The target is serine acetyltransferase from Micrococcales.

Target sequence: MLLSQDLAANLLGHPRSVSRTASTIMTARFASIALHRAASRLGRRFPLAASMLKQINQAATGADLAWQARIGPGAILFHPQGVVIGQTVTIGARCQIQQGVTIGGLGQAGAIVTPMPMIGSGVRIGAGARILGGVKIGDDANIGANAVVLIDVPPGRTAVGVPARIR

Starting nanobody, numbered sequentially along the chain: QVQLVESGGGSVQAGGSLRLSCAASGYTISDTPIAWFRQAPGKGDERVAVIGGEDGATNYADSVKGRFTISQDNAKNTVYLQMNSLKPEDTALYYCASIKITGDGPIKVNWGQGTQVTVSS

Co-folded model of the target and the binder:
Amino acid sequence: MLLSQDLAANLLGHPRSVSRTASTIMTARFASIALHRAASRLGRRFPLAASMLKQINQAATGADLAWQARIGPGAILFHPQGVVIGQTVTIGARCQIQQGVTIGGLGQAGAIVTPMPMIGSGVRIGAGARILGGVKIGDDANIGANAVVLIDVPPGRTAVGVPARIR
Amino acid sequence: QVQLVESGGGSVQAGGSLRLSCAASGYTISDTPIAWFRQAPGKGDERVAVIGGEDGATNYADSVKGRFTISQDNAKNTVYLQMNSLKPEDTALYYCASIKITGDGPIKVNWGQGTQVTVSS
């Protein structure tokens, strides 16, 4: 189940206990993902209700997560405030995302719809990074804080800077 | 009033070359990254190449690496895409975009209207 893997990841390596589980469930980082999972499930049949739950999530945690976004299990939004994830974005398992990260499109040029980012598994995304357009971020890549990523990032590599370069 | 005007498209046979131009007005291209995109019939949009403003760093899609070269001429406020060894698969509407990055501020994107490239076999 997605939520059990999310909970395990959000224990941040501490042993599971009743008190640790209770404190983790109370965090904004876990709440942001849990509410997103609920909105995504609901949106398959009740898209208006999913949109309301997305708004509740944003009001409660500060994370602006489109309910259509596909986020793999074990996600950690360490500080969900200011995180923006656009619709049709795909993110693999076990990704770690800091505050203020934007993963989304470059907008629309007339009839042309720009593609959305596809992010692999195990990716670490530093605070304030912006991953924009139809870029592919490979498994286990690292994205530096405040990087503006407009290029593909190969697996295991690190992208930093404005505009970002592979290091 | 930022404007980007593409030119240099047209029809060419496979193996030929074309040079696209993206002329900017209303801002200085050395300050912002500029990217070329293309939209082919029946396919989604593809980012083809990007050039960073001040330092001129470049990146290319795998499909065009080694065949296309992006460059900038700051005196003419223009970015070029030199397309060599063209293939029918390169047939697309090519358009440029400027991507203004203002520290903590919003990313602002300005789009051109596009120029058609047709490569016949």

All structures and binding effects described here are inferred by computation, not measured.

Problem: What does D55W/I101V, in CDR2 and CDR3, do for the starting nanobody?

Solution: Predicted binding is essentially unchanged. Neither version can be placed reliably on the target, so there are no contacts to compare. The starting design remains the parent sequence.

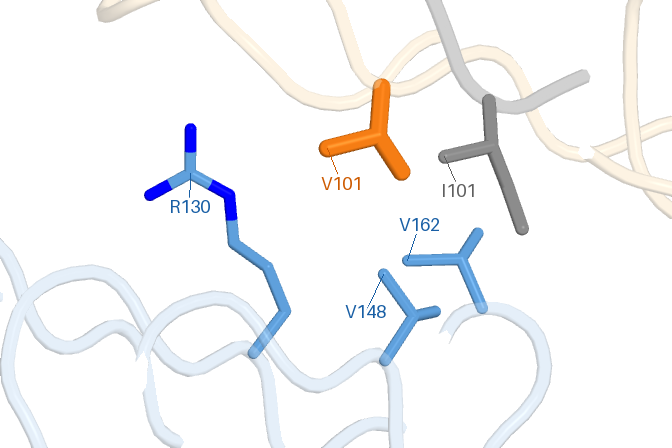
I101V near target Arg130, Val148 and Val162, with the old side chain gray, the new one orange and target residues blue. Only one of the repeated predictions is pictured each time, with dashes for its possible hydrogen bonds; the text follows the consensus of the predictions, so the two can differ.

Problem: What happens with G52L in CDR2?

Solution: Predicted binding is greatly improved. The nanobody now adopts a defined pose, with Leu52 against target Ile151, Pro163 and Arg165. Leucine probably supplies a nonpolar anchor that glycine, lacking a side chain, cannot. This variant becomes the parent sequence.

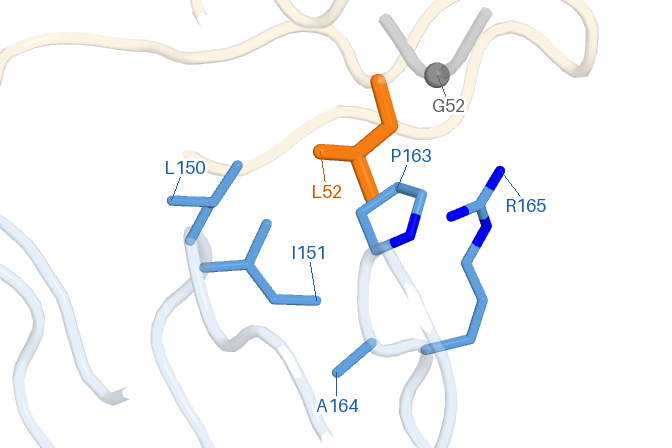
G52L beside target Ile151, Pro163 and Arg165.

Problem: How does P33I in CDR1 fare?

Solution: It is predicted to be neutral. Isoleucine meets target Leu150 and Pro163 just as proline does, suggesting that either nonpolar side chain serves. Binder Phe37 loses contact with target Leu106 at no evident cost. The parent sequence keeps Pro33.

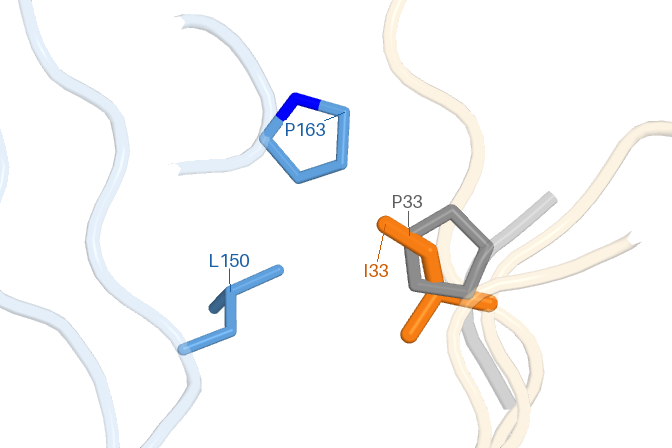
P33I with target Leu150 and Pro163.

Problem: What is the effect of V109L in CDR3?

Solution: Predicted binding is reduced, so Val109 stays. Both side chains rest on target Leu106. The longer leucine may fit less comfortably, but the contacts do not explain the loss.

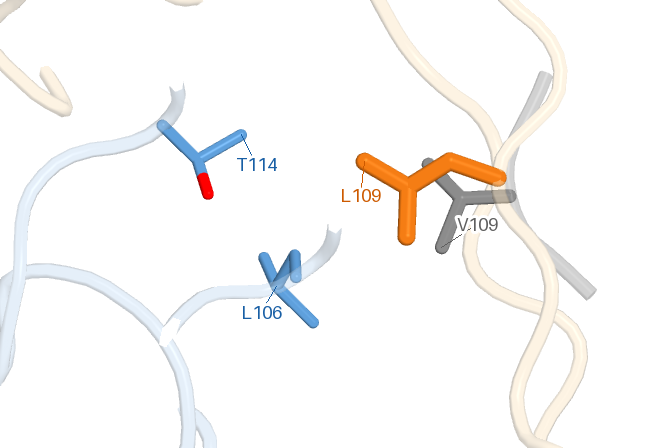
V109L near target Leu106 and Thr114.

Problem: What follows from L52A/I101L, in CDR2 and CDR3?

Solution: The pair is predicted to be strongly deleterious. Binder Ala52 keeps target Pro163 but no longer reaches Ile151 or Arg165, whereas binder Leu101 retains isoleucine's contacts with target Val148, Val162 and Pro163. The shortened anchor is the likelier cause, though neither mutation is tested alone. New contacts from binder Ile107 to target Arg130 and binder Trp111 to target Gln108 do not compensate.

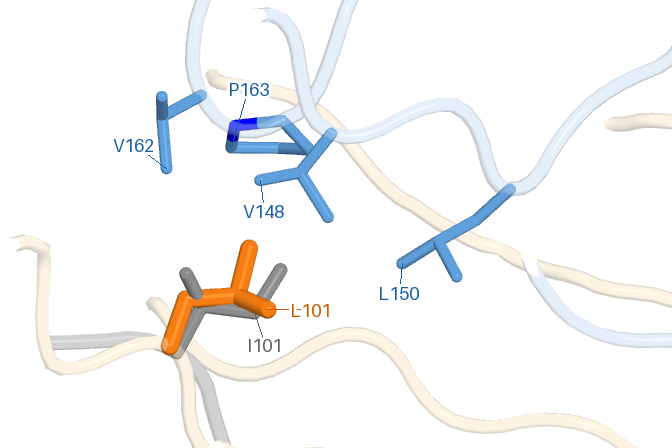
I101L among target Val148, Val162 and Pro163.

Problem: How does L52V/I101R, at the same positions, compare with the parent sequence?

Solution: It reduces predicted binding. Binder Val52 holds target Pro163 and Arg165 but loses Ile151. Binder Arg101 keeps only target Val162 from its former nonpolar patch and brings a positive charge close to target Arg130. Poorer packing and charge repulsion may both contribute.

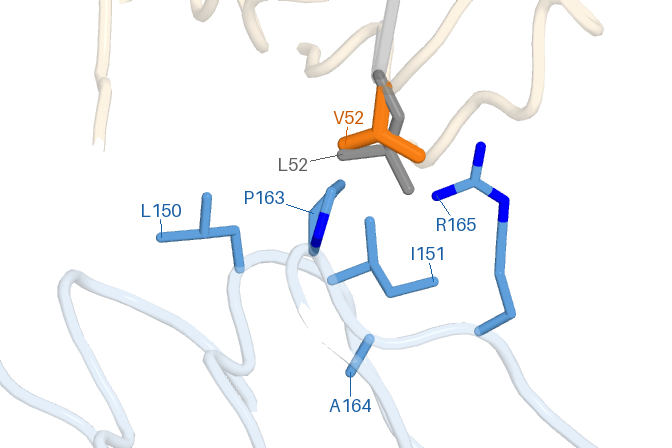
L52V beside target Ile151, Pro163 and Arg165.

Problem: What does G53P/A57I do in CDR2?

Solution: Predicted binding is improved, and both mutations enter the parent sequence. Where binder Gly53 has no lasting contact, Pro53 lies against target Pro163 and forms a backbone hydrogen bond to target Arg165. Binder Ile57 leans on that arginine, which alanine only grazes. Proline may steady the loop while isoleucine adds contact surface, but their shares cannot be separated.

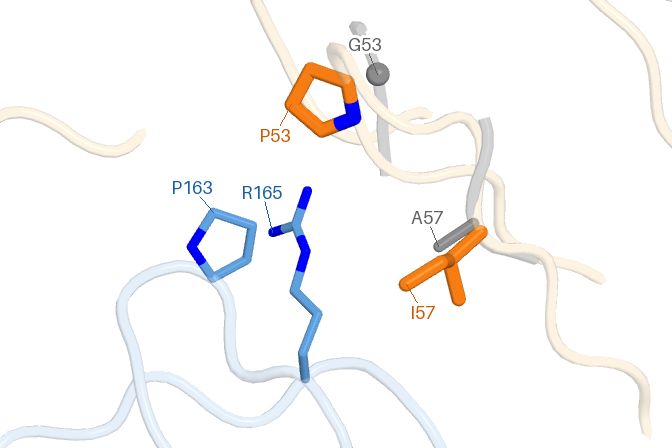
G53P/A57I with target Pro163 and Arg165.

Problem: What comes of V50I/P53W/I99F, spanning CDR2 and CDR3?

Solution: Predicted binding is sharply reduced. Binder residue 50 shifts from target Ile151 to Leu150, and binder Trp53 keeps target Pro163 but loses the hydrogen bond to Arg165. Binder Phe99 meets target Leu106 and Leu150, as isoleucine does. All three side chains grow without gaining extra partners, so the bulk may disturb an already close fit.

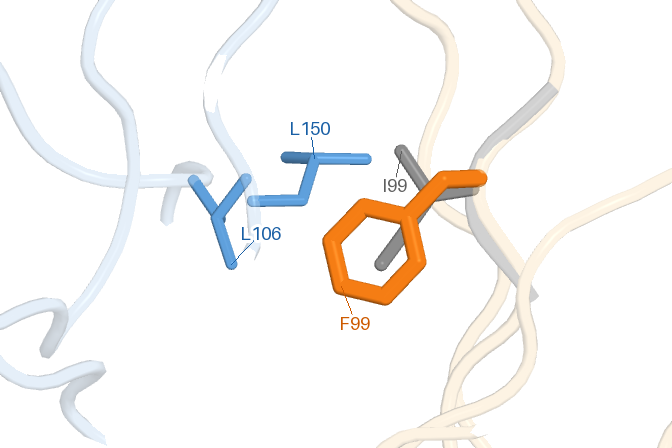
I99F with target Leu106 and Leu150.

Problem: How does CDR3 respond to I99T/I107F?

Solution: This combination is predicted to be deleterious. The smaller, more polar Thr99 keeps target Leu150 but gives up Leu106. Binder Phe107 settles against target Leu106 and Leu132, where isoleucine only skims Arg130, Leu132 and Val148. Fuller contact at 107 may fail to repay the loss at 99, or the ring may carry its own cost.

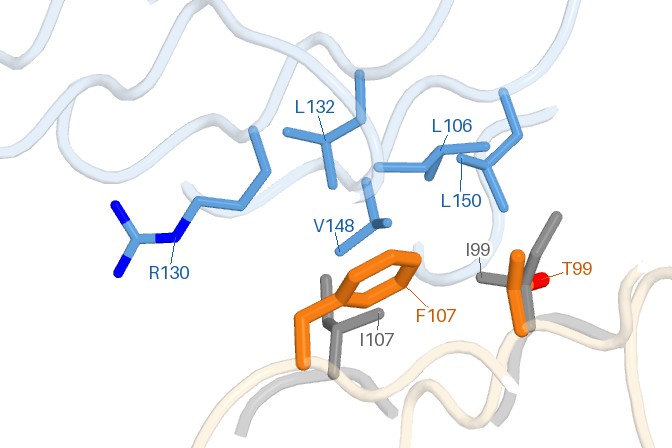
I99T/I107F among target Leu106, Arg130, Leu132, Val148 and Leu150.

Problem: What does L52G do now that CDR2 carries Pro53 and Ile57?

Solution: Predicted binding is greatly reduced. Leucine's contacts with target Ile151, Pro163 and Arg165 disappear, and the nanobody no longer has a dependable pose. This lone mutation indicates that the neighboring changes cannot substitute for binder Leu52.

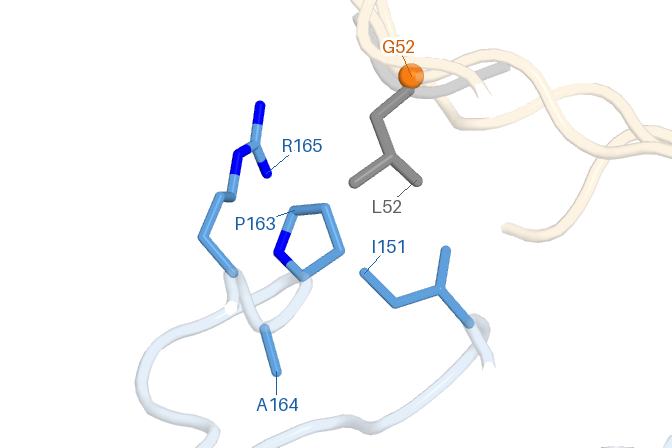
L52G, laid onto the earlier design's pose, near target Ile151, Pro163 and Arg165.

Problem: What is the result of P53D/I57V/I99G, in CDR2 and CDR3?

Solution: The set is predicted to be highly deleterious. Binder Asp53 trades proline's packing and hydrogen bond for a salt bridge to target Arg165, but binder Asp55 loses its own bridge to that residue. Binder Val57 still touches the arginine. Binder Gly99 abandons target Leu106 and Leu150, and binder Val50 leaves target Ile151. The variant seems to give up useful packing while merely relocating a charge pair.

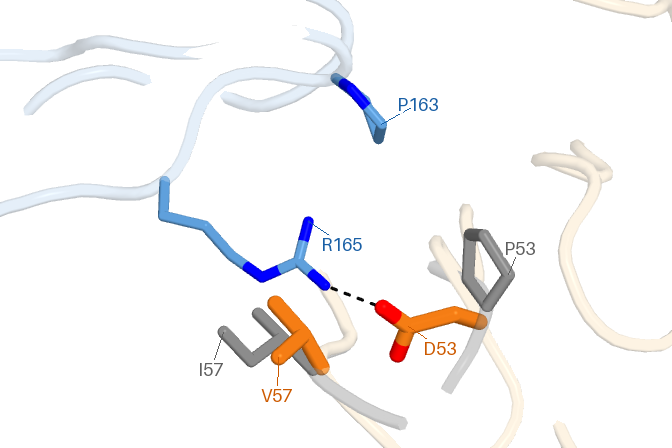
P53D/I57V beside target Pro163 and Arg165.

Problem: How does D55M/I57L/I107Y, across the same loops, turn out?

Solution: Predicted binding is much reduced. Uncharged Met55 forfeits the salt bridge to target Arg165, and binder Leu57 leaves that arginine to brush target Ile151. Binder Leu52 and Pro53 also lose their holds on the arginine. This broad retreat plausibly outweighs the firmer contact of binder Tyr107 with target Leu132.

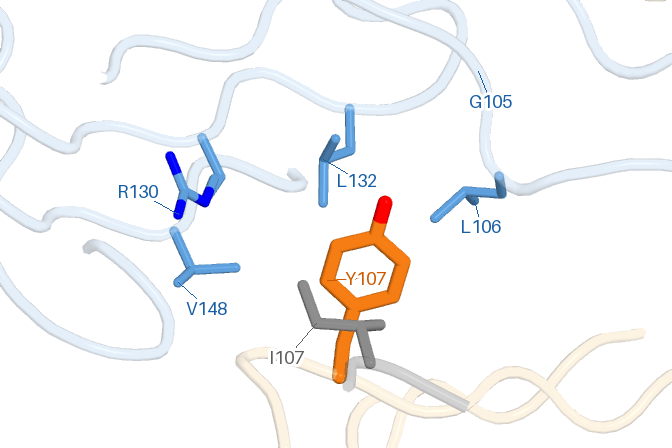
I107Y near target Leu106, Arg130, Leu132 and Val148.

Problem: What happens with L52D/D55S/I107N, again in CDR2 and CDR3?

Solution: These mutations are predicted to be severely deleterious, and no reliable pose remains. Aspartate puts a charge where leucine covers target Ile151 and Pro163, serine removes the charge that pairs with target Arg165, and asparagine replaces a lightly engaged isoleucine. Judging from L52G, losing leucine could be enough, although this round does not isolate it.

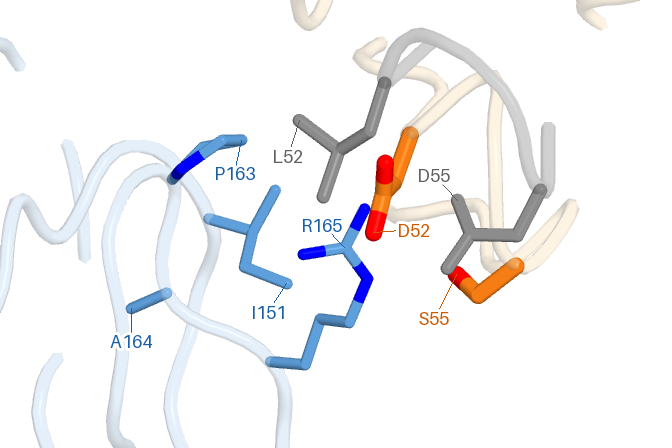
L52D/D55S with target Ile151, Pro163 and Arg165.

Problem: What is the effect of P33M/V50E, in CDR1 and CDR2?

Solution: Predicted binding is heavily reduced, and the nanobody's placement becomes uncertain. In the parent sequence, Pro33 sits on target Leu150 and Pro163, and Val50 on target Ile151. Glutamate's charge probably suits this nonpolar surface poorly, though the long, flexible methionine may also matter.

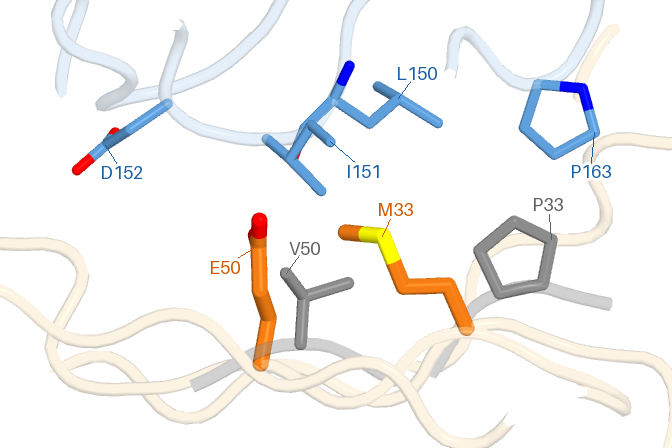
P33M/V50E near target Leu150, Ile151, Asp152 and Pro163.

Problem: What does I34K/G103R/P106G, in CDR1 and CDR3, bring?

Solution: It is predicted to be beneficial, and all three mutations join the parent sequence. Binder positions 34 and 103 make no persistent target contact before or after. Gly106, unlike proline, lightly touches target Arg130, and neighboring binder Gly105 gains a backbone hydrogen bond to it. Binder Phe37 and Tyr95 pick up target Leu106 and Ala109, respectively. A more flexible CDR3 may settle closer, but no single mutation can be credited.

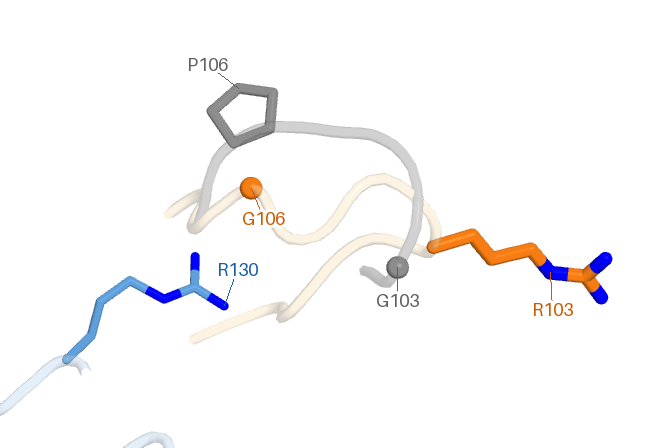
G103R/P106G with target Arg130.

Problem: How does L52F/I57G in CDR2 fare?

Solution: Predicted binding is strongly reduced. Binder Phe52 retains leucine's partners, target Ile151, Pro163 and Arg165. Binder Ile57 by now only grazes target Ile151 and Arg165, and glycine keeps just the latter. Binder Glu54 gains a salt bridge to that arginine, but Pro53 loses its hydrogen bond, and framework Phe37 and Asp45 part from target Pro115 and Val113, respectively. A larger ring or a looser loop may shift the whole nanobody.

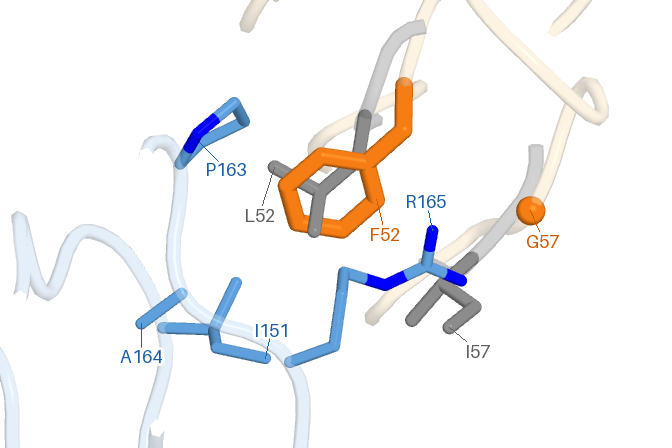
L52F/I57G beside target Ile151, Pro163 and Arg165.

The best design carries I34K/G52L/G53P/A57I/G103R/P106G. Its predicted binding is greatly improved over the start, and its interface is modelled with confidence.

Final sequence: QVQLVESGGGSVQAGGSLRLSCAASGYTISDTPKAWFRQAPGKGDERVAVILPEDGITNYADSVKGRFTISQDNAKNTVYLQMNSLKPEDTALYYCASIKITRDGGIKVNWGQGTQVTVSS

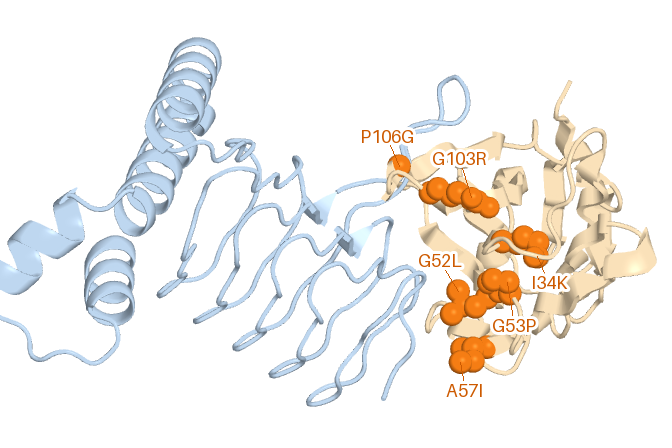
The final complex, with the target pale blue, the binder pale orange and side chains that differ from the start as orange spheres.

The predictions favor a binder that covers the target's nonpolar surface with medium-sized hydrophobic side chains. Leucine at binder position 52, over target Ile151, Pro163 and Arg165, has the clearest support. Around it, the favored residues are proline or isoleucine at 33, valine at 50, isoleucine at 99 across target Leu106 and Leu150, and isoleucine at 101 over target Val148, Val162 and Pro163, although 50, 99 and 101 are tested only in combinations. At 109, valine is preferred to leucine.

The favored design also engages two target arginines: Arg165 through binder Asp55 and the backbone of Pro53, and Arg130 through the backbone of binder Gly105, next to a flexible Gly106. Untested framework residues extend the modelled interface, with binder Arg47 and Asp62 pairing with target Asp152 and Lys136, and binder Phe37, Tyr95 and Trp111 lining the target loop from Leu106 to Pro115.

The predictions argue against shrinking binder positions 52 or 99, placing charges at 50, 52 or 101, and giving up the hold on target Arg165. Extra bulk also warrants caution, since every combination adding an aromatic ring at 52, 53, 99 or 107 reduces predicted binding.